Designing a minibinder against a bacterial DUF1801 domain-containing protein

Target sequence: MGGSVLSAKRKTDSDADAFLHALKHERKEEIEAVRAIIRAADQKLVERIKWNAPSYGYDDDRITFRLHPKNVVHLVFHRGAKKRTDSFTFEDETGLLDWLAGDRAVVKFDDMQDVRGKKTKLAKLVARWMKATN

Starting binder sequence: SKKEEKLKELVELVRKYYEENQGDVDEKEVLEFVKSLEKLLDEAKEKGLSKEEFHDKLGIVGIRHGVYAIPEEIIDVMLSILQ

Folding the sequences together gives this model.
Amino acid sequence: MGGSVLSAKRKTDSDADAFLHALKHERKEEIEAVRAIIRAADQKLVERIKWNAPSYGYDDDRITFRLHPKNVVHLVFHRGAKKRTDSFTFEDETGLLDWLAGDRAVVKFDDMQDVRGKKTKLAKLVARWMKATN
Amino acid sequence: SKKEEKLKELVELVRKYYEENQGDVDEKEVLEFVKSLEKLLDEAKEKGLSKEEFHDKLGIVGIRHGVYAIPEEIIDVMLSILQ
């Protein structure tokens, strides 16, 4: 009887590096800066490409880049790909989230100055979101 | 009709992306998302949405249906319907 099937073969960091290297986007420096903040905030996050964008979670995704059009840098905070029927609440003390549904919200980054200005709040939000959704 | 053919193409593209990203495909979810896309197309035509407004609203519709980054193929078909 072998080990866990769910996590044994994921090779996520090199896929994201290759994706971002090949990506034609106006704000690649901002994307890399946001990526660095996420990864530093929770070193247990698995990074993979899903929905044609870098995505982060433990077993299932919870934070996903939205990078289209090619000048947009958004993060979608969510509870996975499939809809849920349970009750969900989250207190966003950072004020970064723009809620689009009961368990889905967006953080937007206008430029590098905006990324830097949101760094501490984003790191806190990532940690809080992962605790609340896992 | 041309529009009807493109709407069928949207359904197939949406099925493809749910299959690739969720594994199983729920036909009710596919049709609900396509219905939301069609409503956005109607709004875009009626109100003459700018390119920026269209992409903003499309992103919101996608996120609400669990499609967090709408693929370019879907966007291209939608734009072809608006012509």
């Amino acid at each position: 009887m072998g080990g866990s099937v769910l996590s044994a073969k994921r090779k996520t960091d090199s896929d994201a590096d290759a994706f971002l290297h090949a990506l034609k986007h106006e704000r690649k420096e901002e994307i890399e800066a946001v990526r660095a903040i996420i990864r530093a905030a929770d070193q247990k996050l698995v990074e993979r490409i899903k929905w044609n964008a870098p995505s982060y979670g433990y077993d299932d995704d919870r934070i996903t880049f939205r990078l289209h059009p090619k000048n947009v840098v958004h993060l979608v905070f969510h509870r996975g790909a499939k809809k849920r029927t349970d009750s969900f609440t989250f207190e966003d003390e950072t004020g970064l989230l723009d809620w689009l549904a009961g368990d889905r919200a967006v953080v937007k980054f206008d430029d590098m100055q905006d990324v830097r200005g949101k760094k501490t709040k984003l790191a806190k939000l990532v940690a809080r979101w992962m605790k609340a959704t896992n | 009709s041309k529009k009807e053919e493109k709407l069928k193409e949207l359904v197939e593209l949406v099925r493809k992306y749910y299959e690739e990203n969720q594994g199983d495909v729920d036909e009710k979810e596919v049709l609900e998302f396509v219905k939301s896309l069609e409503k956005l197309l109607d709004e875009a035509k009626e109100k003459g949405l700018s390119k920026e407004e269209f992409h903003d609203k499309l992103g919101i519709v996608g996120i609400r249906h669990g499609v967090y980054a709408i693929p370019e193929e879907i966007i291209d078909v939608m734009l072809s319907i608006l012509q």

The target is a bacterial protein containing a DUF1801 domain, and the binder is a helical minibinder of 83 residues. The site combines strand residues, including Thr64, Arg66, Val76, Leu100 and Arg104, with loops that carry Trp51, His68, His78 and the stretch from Gly80 to Lys83. The binder meets it mainly through helix 1, helix 3 and the loop leading into helix 4. All structures and outcomes described here are computational predictions, untested by experiment. Each design is compared with the parent sequence, meaning the best sequence up to that point.

1. The first design changes binder glutamine 22 to glutamate, glutamate 32 to leucine and histidine 55 to serine. It is inferior by the score, so the edits are dropped. In helix 1, Gln22 hydrogen-bonds to the backbone of target Ala81, whereas glutamate only grazes it. Leucine in helix 2 cannot keep the salt bridge from Glu32 to target Lys83. In helix 3, serine gives up the backbone hydrogen bond from His55 to target Arg66 and most of its contact with Pro69. Any of these losses could contribute.

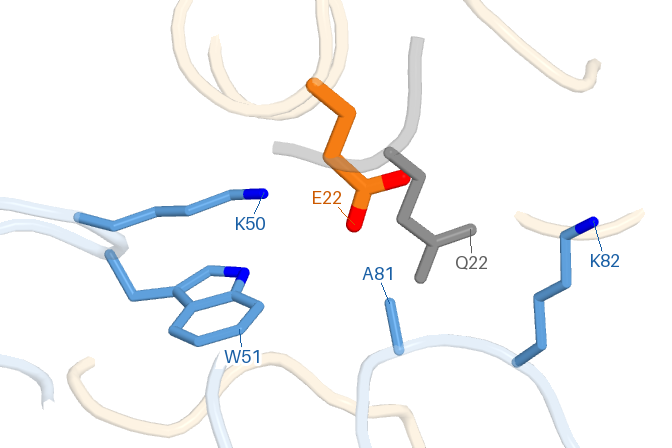
Glutamine 22 to glutamate near target Lys50, Trp51, Ala81 and Lys82, with the old side chain gray, the new one orange and target residues blue. In every panel, a dashed line is a polar contact in that particular model; only those that persist from model to model count as bonds in the text.

2. Changing glutamine 22 to alanine, histidine 55 to leucine and isoleucine 63 to aspartate gives a design that is greatly inferior by the score, and it is discarded. The complex cannot be modelled reliably, so the new contacts are unknown. In the parent sequence, Ile63 of helix 3 nestles against target Val76, Leu100 and Arg104. Burying a carboxylate in this largely nonpolar patch would probably be costly, although the other edits also alter interface residues.

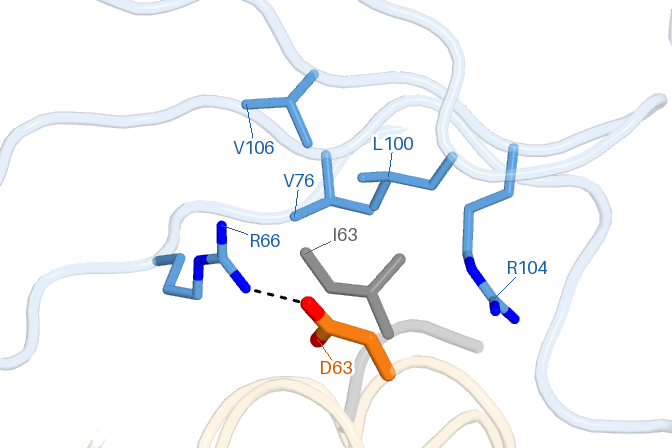
Isoleucine 63 to aspartate, shown with target Arg66, Val76, Leu100, Arg104 and Val106.

3. Here isoleucine 60 becomes valine. The score is essentially unchanged, and the parent sequence stays. Both side chains lie against target Leu100 from helix 3, suggesting that the extra carbon of isoleucine adds little.

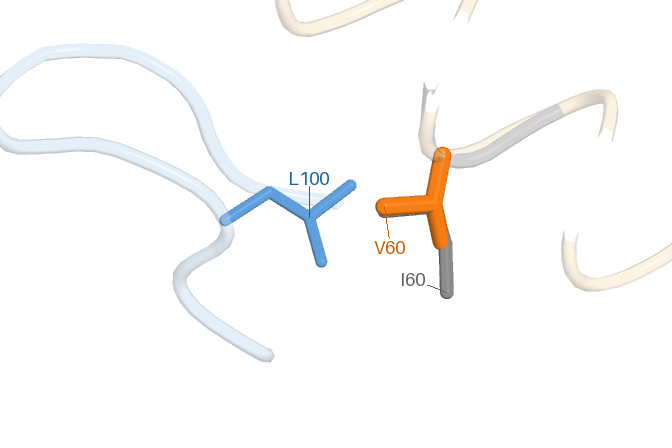
Isoleucine 60 to valine beside target Leu100.

4. The edits are tyrosine 17 to valine and valine 67 to methionine. This design is level with the parent sequence by the score and is not adopted. Tyr17 in helix 1 only brushes target Trp51, and valine loses that touch. At loop position 67, methionine is as marginal to Trp51 as valine. A salt bridge appears between binder Asp24 and target Lys82, with no net benefit.

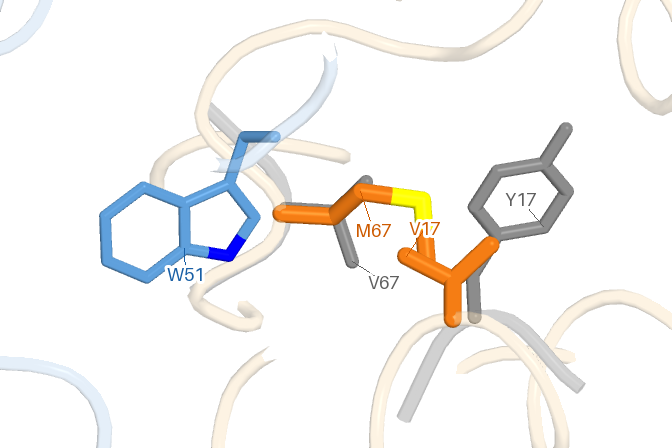
Tyrosine 17 to valine and valine 67 to methionine around target Trp51.

5. With alanine 69 changed to isoleucine, the design is inferior by the score and is set aside. The larger loop residue keeps contact with target Trp51 and reaches Arg66. Elsewhere, binder Asp26 and Glu29 gain salt bridges to target Lys83, and binder His55 bonds to target His68. However, binder Asn21 loses its hydrogen bonds to target Lys50 and Trp51. The bulky, branched side chain may shift the binder enough to dislodge helix 1.

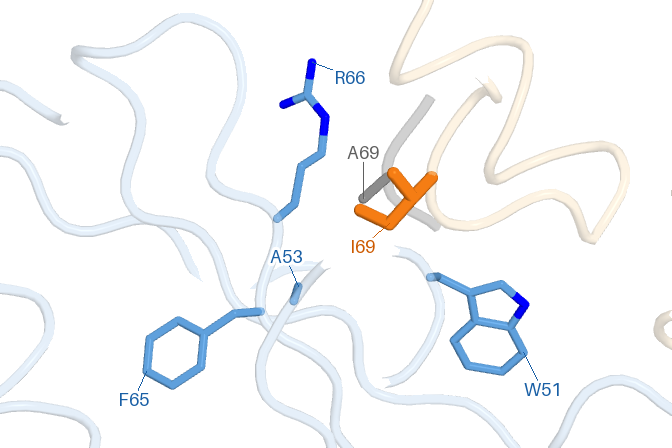
Alanine 69 to isoleucine among target Trp51, Ala53, Phe65 and Arg66.

6. This design combines arginine 64 to lysine with tyrosine 68 to glutamine. The score hardly moves, and neither edit is kept. At position 64 in helix 3, lysine loses the hydrogen bonds that arginine makes with target Leu100 and Arg104. In the loop, glutamine retains the contacts of Tyr68 with target Thr64, Val76 and His78, but not its contact with Trp51 or its bond to the Gly80 backbone. Binder Pro71 replaces Ala69 against Trp51. An aromatic ring at position 68 thus seems dispensable in this setting.

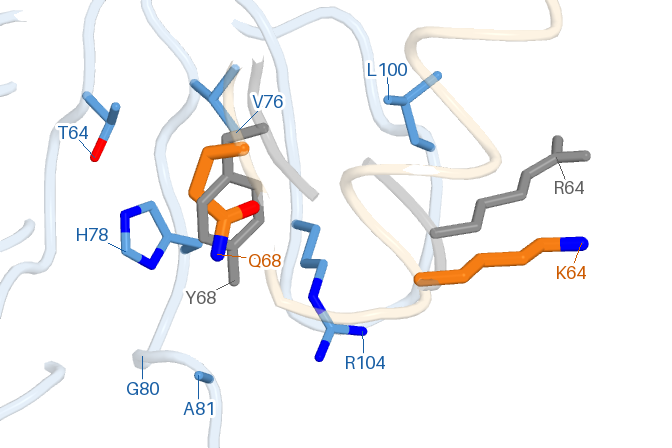
Tyrosine 68 to glutamine and arginine 64 to lysine, with target Thr64, Val76, His78, Gly80, Ala81, Leu100 and Arg104.

7. Tyrosine 17 to histidine, isoleucine 60 to leucine and arginine 64 to alanine together prove inferior by the score, leaving the parent sequence in place. Histidine sits more fully against target Trp51, which binder Pro71 also reaches, and leucine still meets target Leu100. Alanine keeps the backbone bond to target Arg104 but loses the bond to Leu100. Since design 6 tolerates that same loss, the contacts offer no clear explanation.

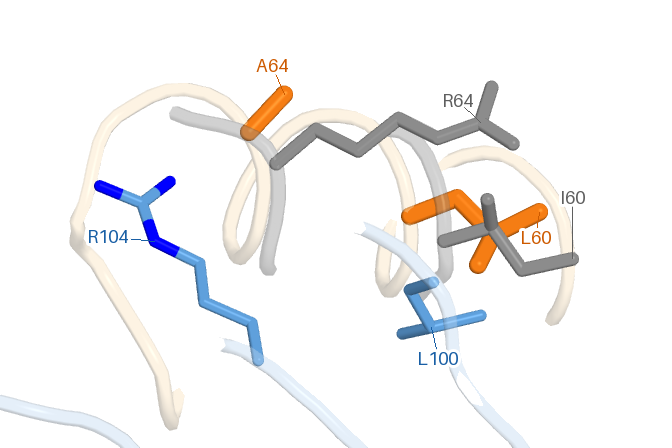
Arginine 64 to alanine and isoleucine 60 to leucine near target Leu100 and Arg104.

8. Changing glutamine 22 to histidine makes no real difference to the score, so glutamine remains. Histidine rests against target Ala81 without hydrogen-bonding to its backbone. That bond therefore appears to matter little on its own.

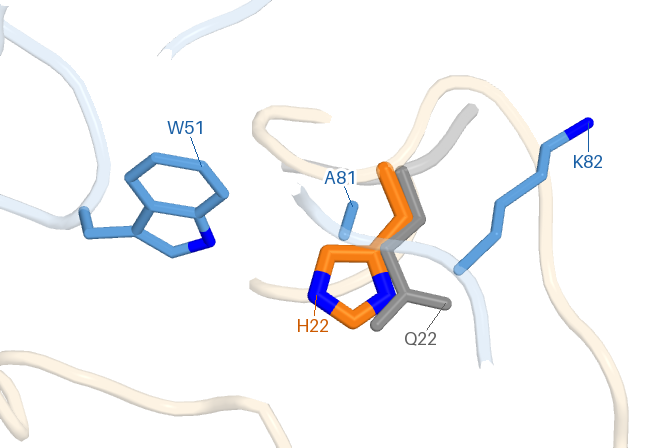
Glutamine 22 to histidine near target Trp51, Ala81 and Lys82.

9. The single edit is isoleucine 63 to methionine. By the score it is inferior by a wide margin, and isoleucine is retained. Methionine still touches target Val76 and Leu100 and keeps the backbone bond to Arg104, but no longer lies against that arginine. The change in contacts is modest for so large an effect. Perhaps the compact, branched isoleucine fills this patch in a way that a flexible, linear chain cannot, so hydrophobicity alone is insufficient.

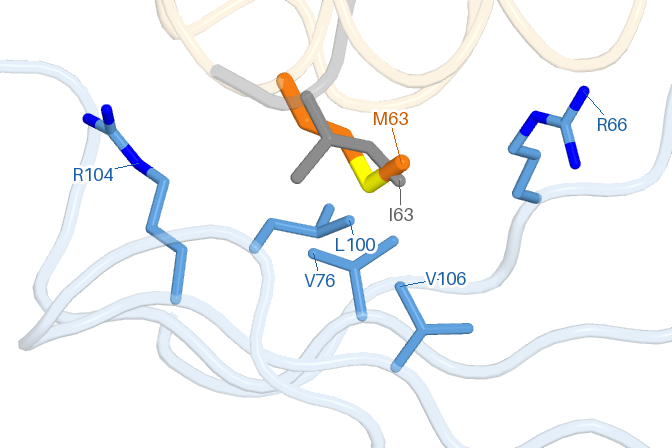
Isoleucine 63 to methionine, shown with target Arg66, Val76, Leu100, Arg104 and Val106.

10. Aspartate 24 to isoleucine is paired with isoleucine 75 to alanine. The result is inferior by the score and is not carried forward. Loop position 24 has no lasting contact with the target in either form. In helix 4, alanine still meets target His68, as binder His55 now does too. The contacts do not explain the decline, which could reflect the smaller surface of alanine or an exposed hydrophobic residue in the loop.

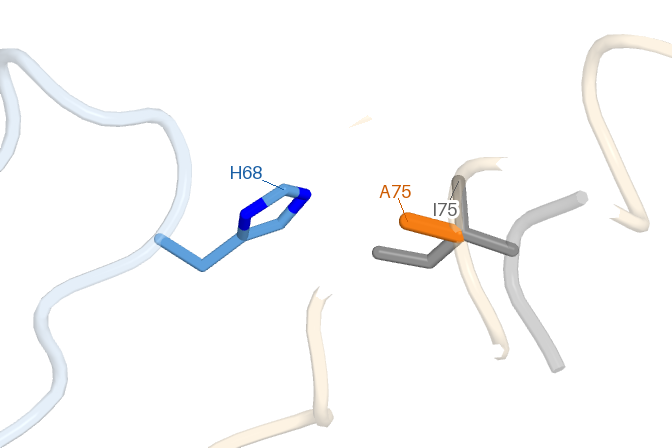
Isoleucine 75 to alanine beside target His68.

11. Next, isoleucine 60 becomes threonine and glycine 66 becomes glutamine. This design is superior by the score and becomes the parent sequence. Threonine preserves the contact with target Leu100. Loop residue Gly66 only skims the target, whereas glutamine hydrogen-bonds to the backbones of target Gly80 and Lys82 and lies along Arg104. Binder Arg64 loses its backbone bond to Arg104. A long polar side chain suits an exposed loop backbone, making Gln66 a plausible contributor, though the edits are not tested separately.

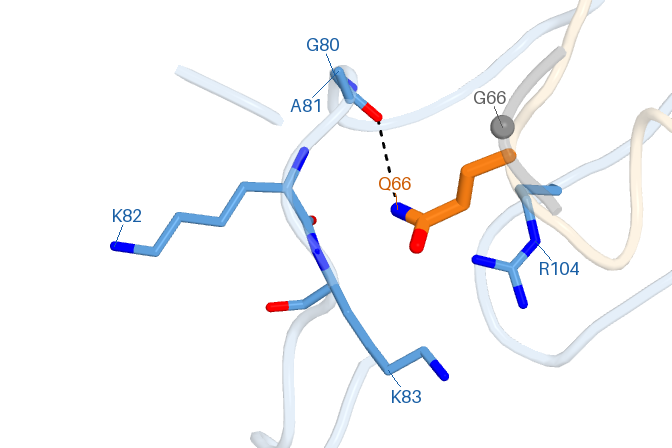
Glycine 66 to glutamine with target Gly80, Ala81, Lys82, Lys83 and Arg104.

12. Tyrosine 17 to lysine is superior by the score, and the edit is carried forward. In the current parent sequence Tyr17 rests against target Trp51, and lysine does likewise, while binder Tyr18 and Val67 now join it. Binder Arg64 regains its bond to target Arg104 but loses the one to Leu100. Binder Gln66 also loses its bond to target Gly80, and Asn21 its packing against Lys50. A slender lysine may lie along the indole ring while letting its neighbors close in, a combination not seen with valine or histidine here.

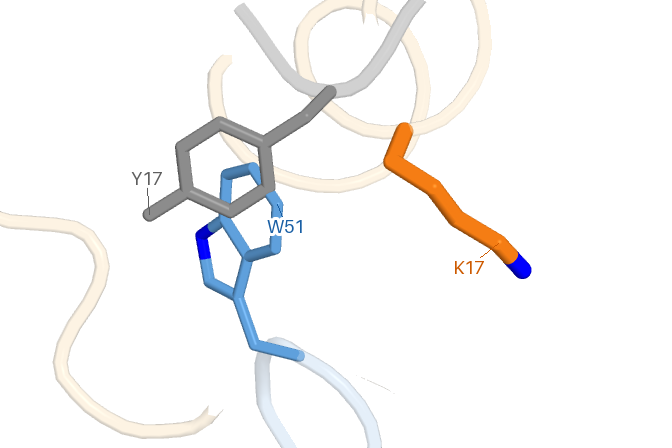
Tyrosine 17 to lysine beside target Trp51.

13. Glycine 59 to alanine and histidine 65 to asparagine leave the score about where it is, and the parent sequence is kept. Both positions are in helix 3. The added methyl group of Ala59 turns a glancing contact with target Arg66 into a close one, while position 65 stays clear of the target. An extra contact need not bring a net gain.

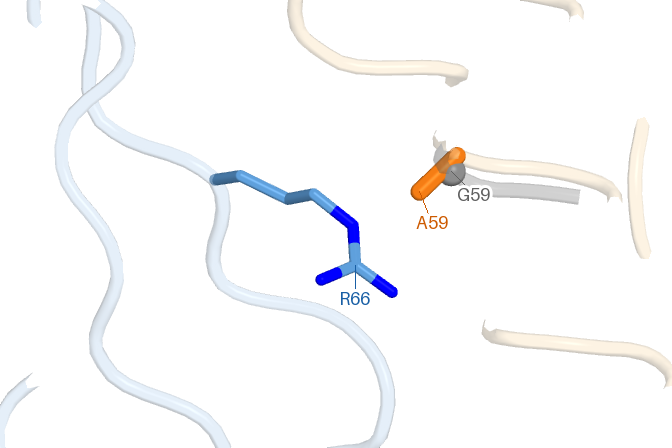
Glycine 59 to alanine beside target Arg66.

14. When asparagine 21 becomes serine, the design is inferior by the score, so asparagine stays. Serine still touches target Trp51 but lacks the hydrogen bond to its backbone, probably because it is too short. Binder Tyr18 and Val67 also leave Trp51, and Ile63 loses its backbone bond to target Arg104. A restored bond from binder Gln22 to target Ala81 does not compensate. As in design 5, Asn21 appears to help seat helix 1.

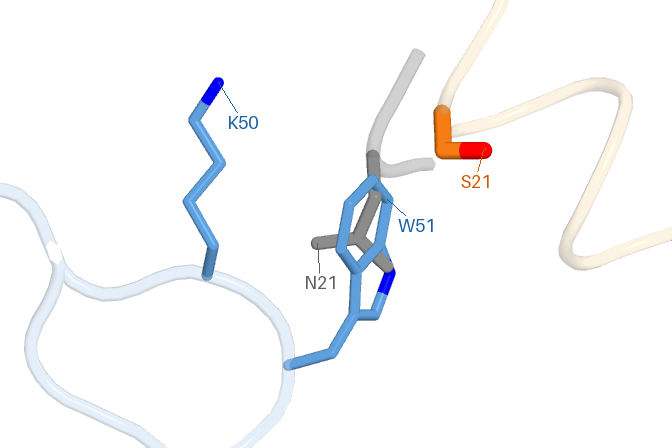
Asparagine 21 to serine near target Lys50 and Trp51.

15. The edits are glycine 59 to alanine, threonine 60 to valine and alanine 69 to asparagine. Superior by the score, this design becomes the new parent sequence. Ala59 again meets target Arg66, position 60 is clear of the target before and after, and binder Gln22 leaves target Ala81. The main change is at position 69, where alanine makes only fleeting contacts. Asparagine hydrogen-bonds to the backbones of target Trp51, Asn52 and Leu67 and fits against Ala53 and Arg66. Its amide can satisfy backbone groups that the isoleucine of design 5 cannot, which makes it a likely contributor, although no design isolates it.

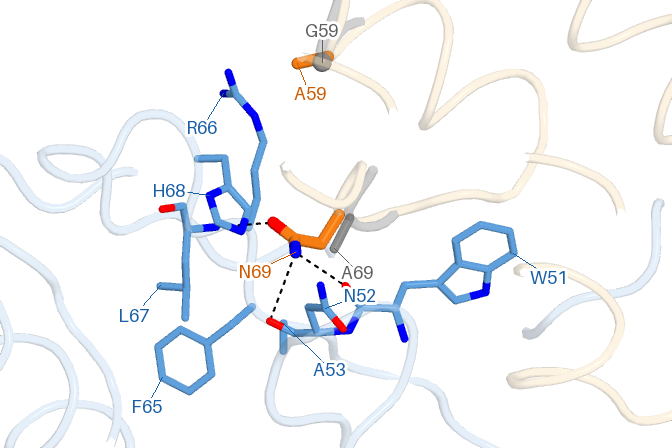
Alanine 69 to asparagine and glycine 59 to alanine, with target Trp51, Asn52, Ala53, Phe65, Arg66, Leu67 and His68.

16. Isoleucine 74 to alanine is far inferior by the score and is rejected. This helix 4 residue only grazes target Trp51, and alanine loses even that. Elsewhere, binder Tyr18 leaves Trp51, Asn21 loses its bond to the Trp51 backbone, and His55 loses its bond to target Arg66, although Gln66 gains bonds to target Gly80 and Lys82. Such scattered effects suggest that Ile74 supports the binder's own fold and so positions other interface residues.

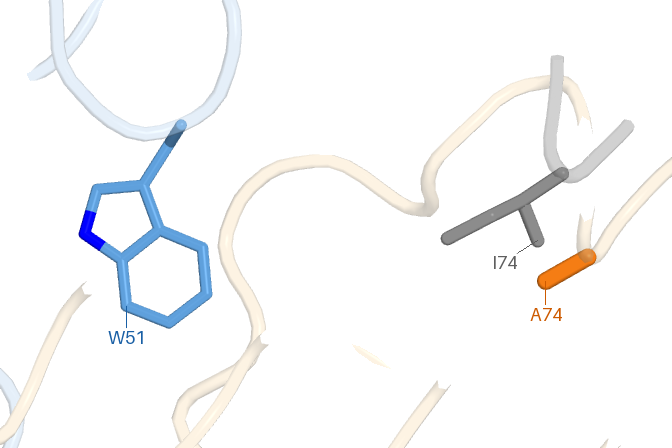
Isoleucine 74 to alanine near target Trp51.

17. Replacing glutamine 66 with lysine gives a design comparable by the score, and glutamine is kept. In the parent sequence, Gln66 lies against target Ala81 and Lys83. Lysine keeps the Ala81 contact and trades the other for a hydrogen bond to the Lys82 backbone. Either long polar side chain seems able to serve this loop.

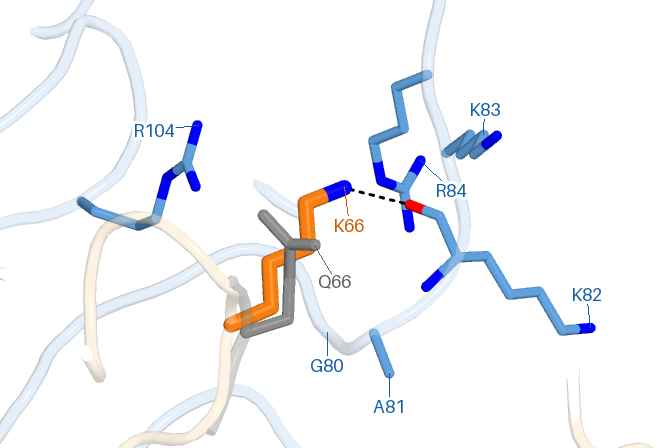
Glutamine 66 to lysine with target Gly80, Ala81, Lys82, Lys83, Arg84 and Arg104.

18. The edit tyrosine 68 to threonine yields a design that is markedly inferior by the score, and tyrosine stays. Threonine still touches target Thr64 and Val76 but loses His78, Arg104 and the bond to Gly80. Binder Asn69 loses its bond to target Asn52, and His55 its bond to target Arg66, while new contacts gather at Trp51. The glutamine tolerated in design 6, on an earlier parent sequence, still reaches His78, so length may matter more here than aromaticity.

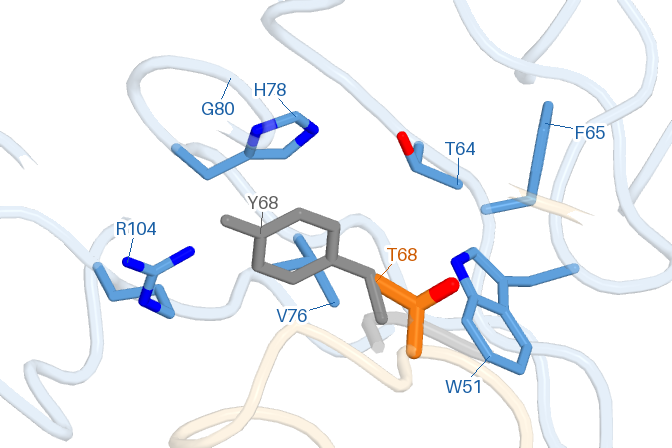
Tyrosine 68 to threonine with target Trp51, Thr64, Phe65, Val76, His78, Gly80 and Arg104.

The best sequence overall is design 15, which is far superior to the start by the score and has a confidently predicted interface. It carries tyrosine 17 to lysine, glycine 59 to alanine, isoleucine 60 to valine, glycine 66 to glutamine and alanine 69 to asparagine.

Final binder sequence: SKKEEKLKELVELVRKKYEENQGDVDEKEVLEFVKSLEKLLDEAKEKGLSKEEFHDKLAVVGIRHQVYNIPEEIIDVMLSILQ

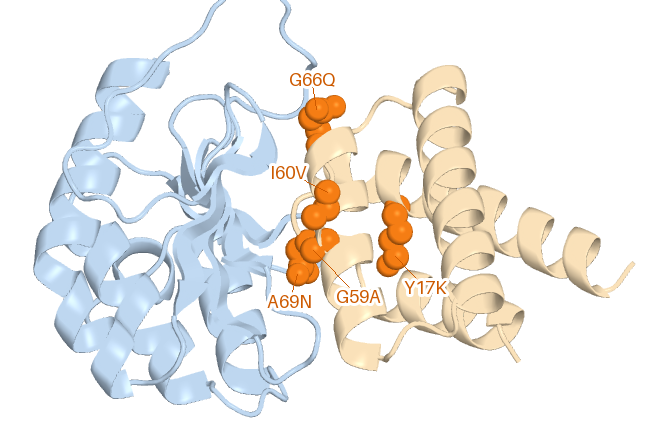
The whole final complex, with the target pale blue, the binder pale orange and the side chains that differ from the start as orange spheres.

The predictions favor a binder that surrounds target Trp51, here with Lys17, Tyr18, Val67 and Pro71, and bonds to its backbone through Asn21. They favor a branched isoleucine at position 63 against target Val76, Leu100 and Arg104, and a side chain at 68 long enough to span target Thr64, Val76 and His78. Exposed target backbone appears best met by polar groups, with asparagine at binder position 69 and glutamine or lysine at 66. Binder His55 and Ile75 hold the edge formed by target Arg66, His68 and Pro69, though neither is tested alone, while positions 22 and 60 tolerate some substitution. The predictions argue against methionine and probably aspartate at 63, short side chains at 21 and 68, a bulky hydrophobic residue at 69, and trimming Ile74, which matters despite scarcely meeting the target.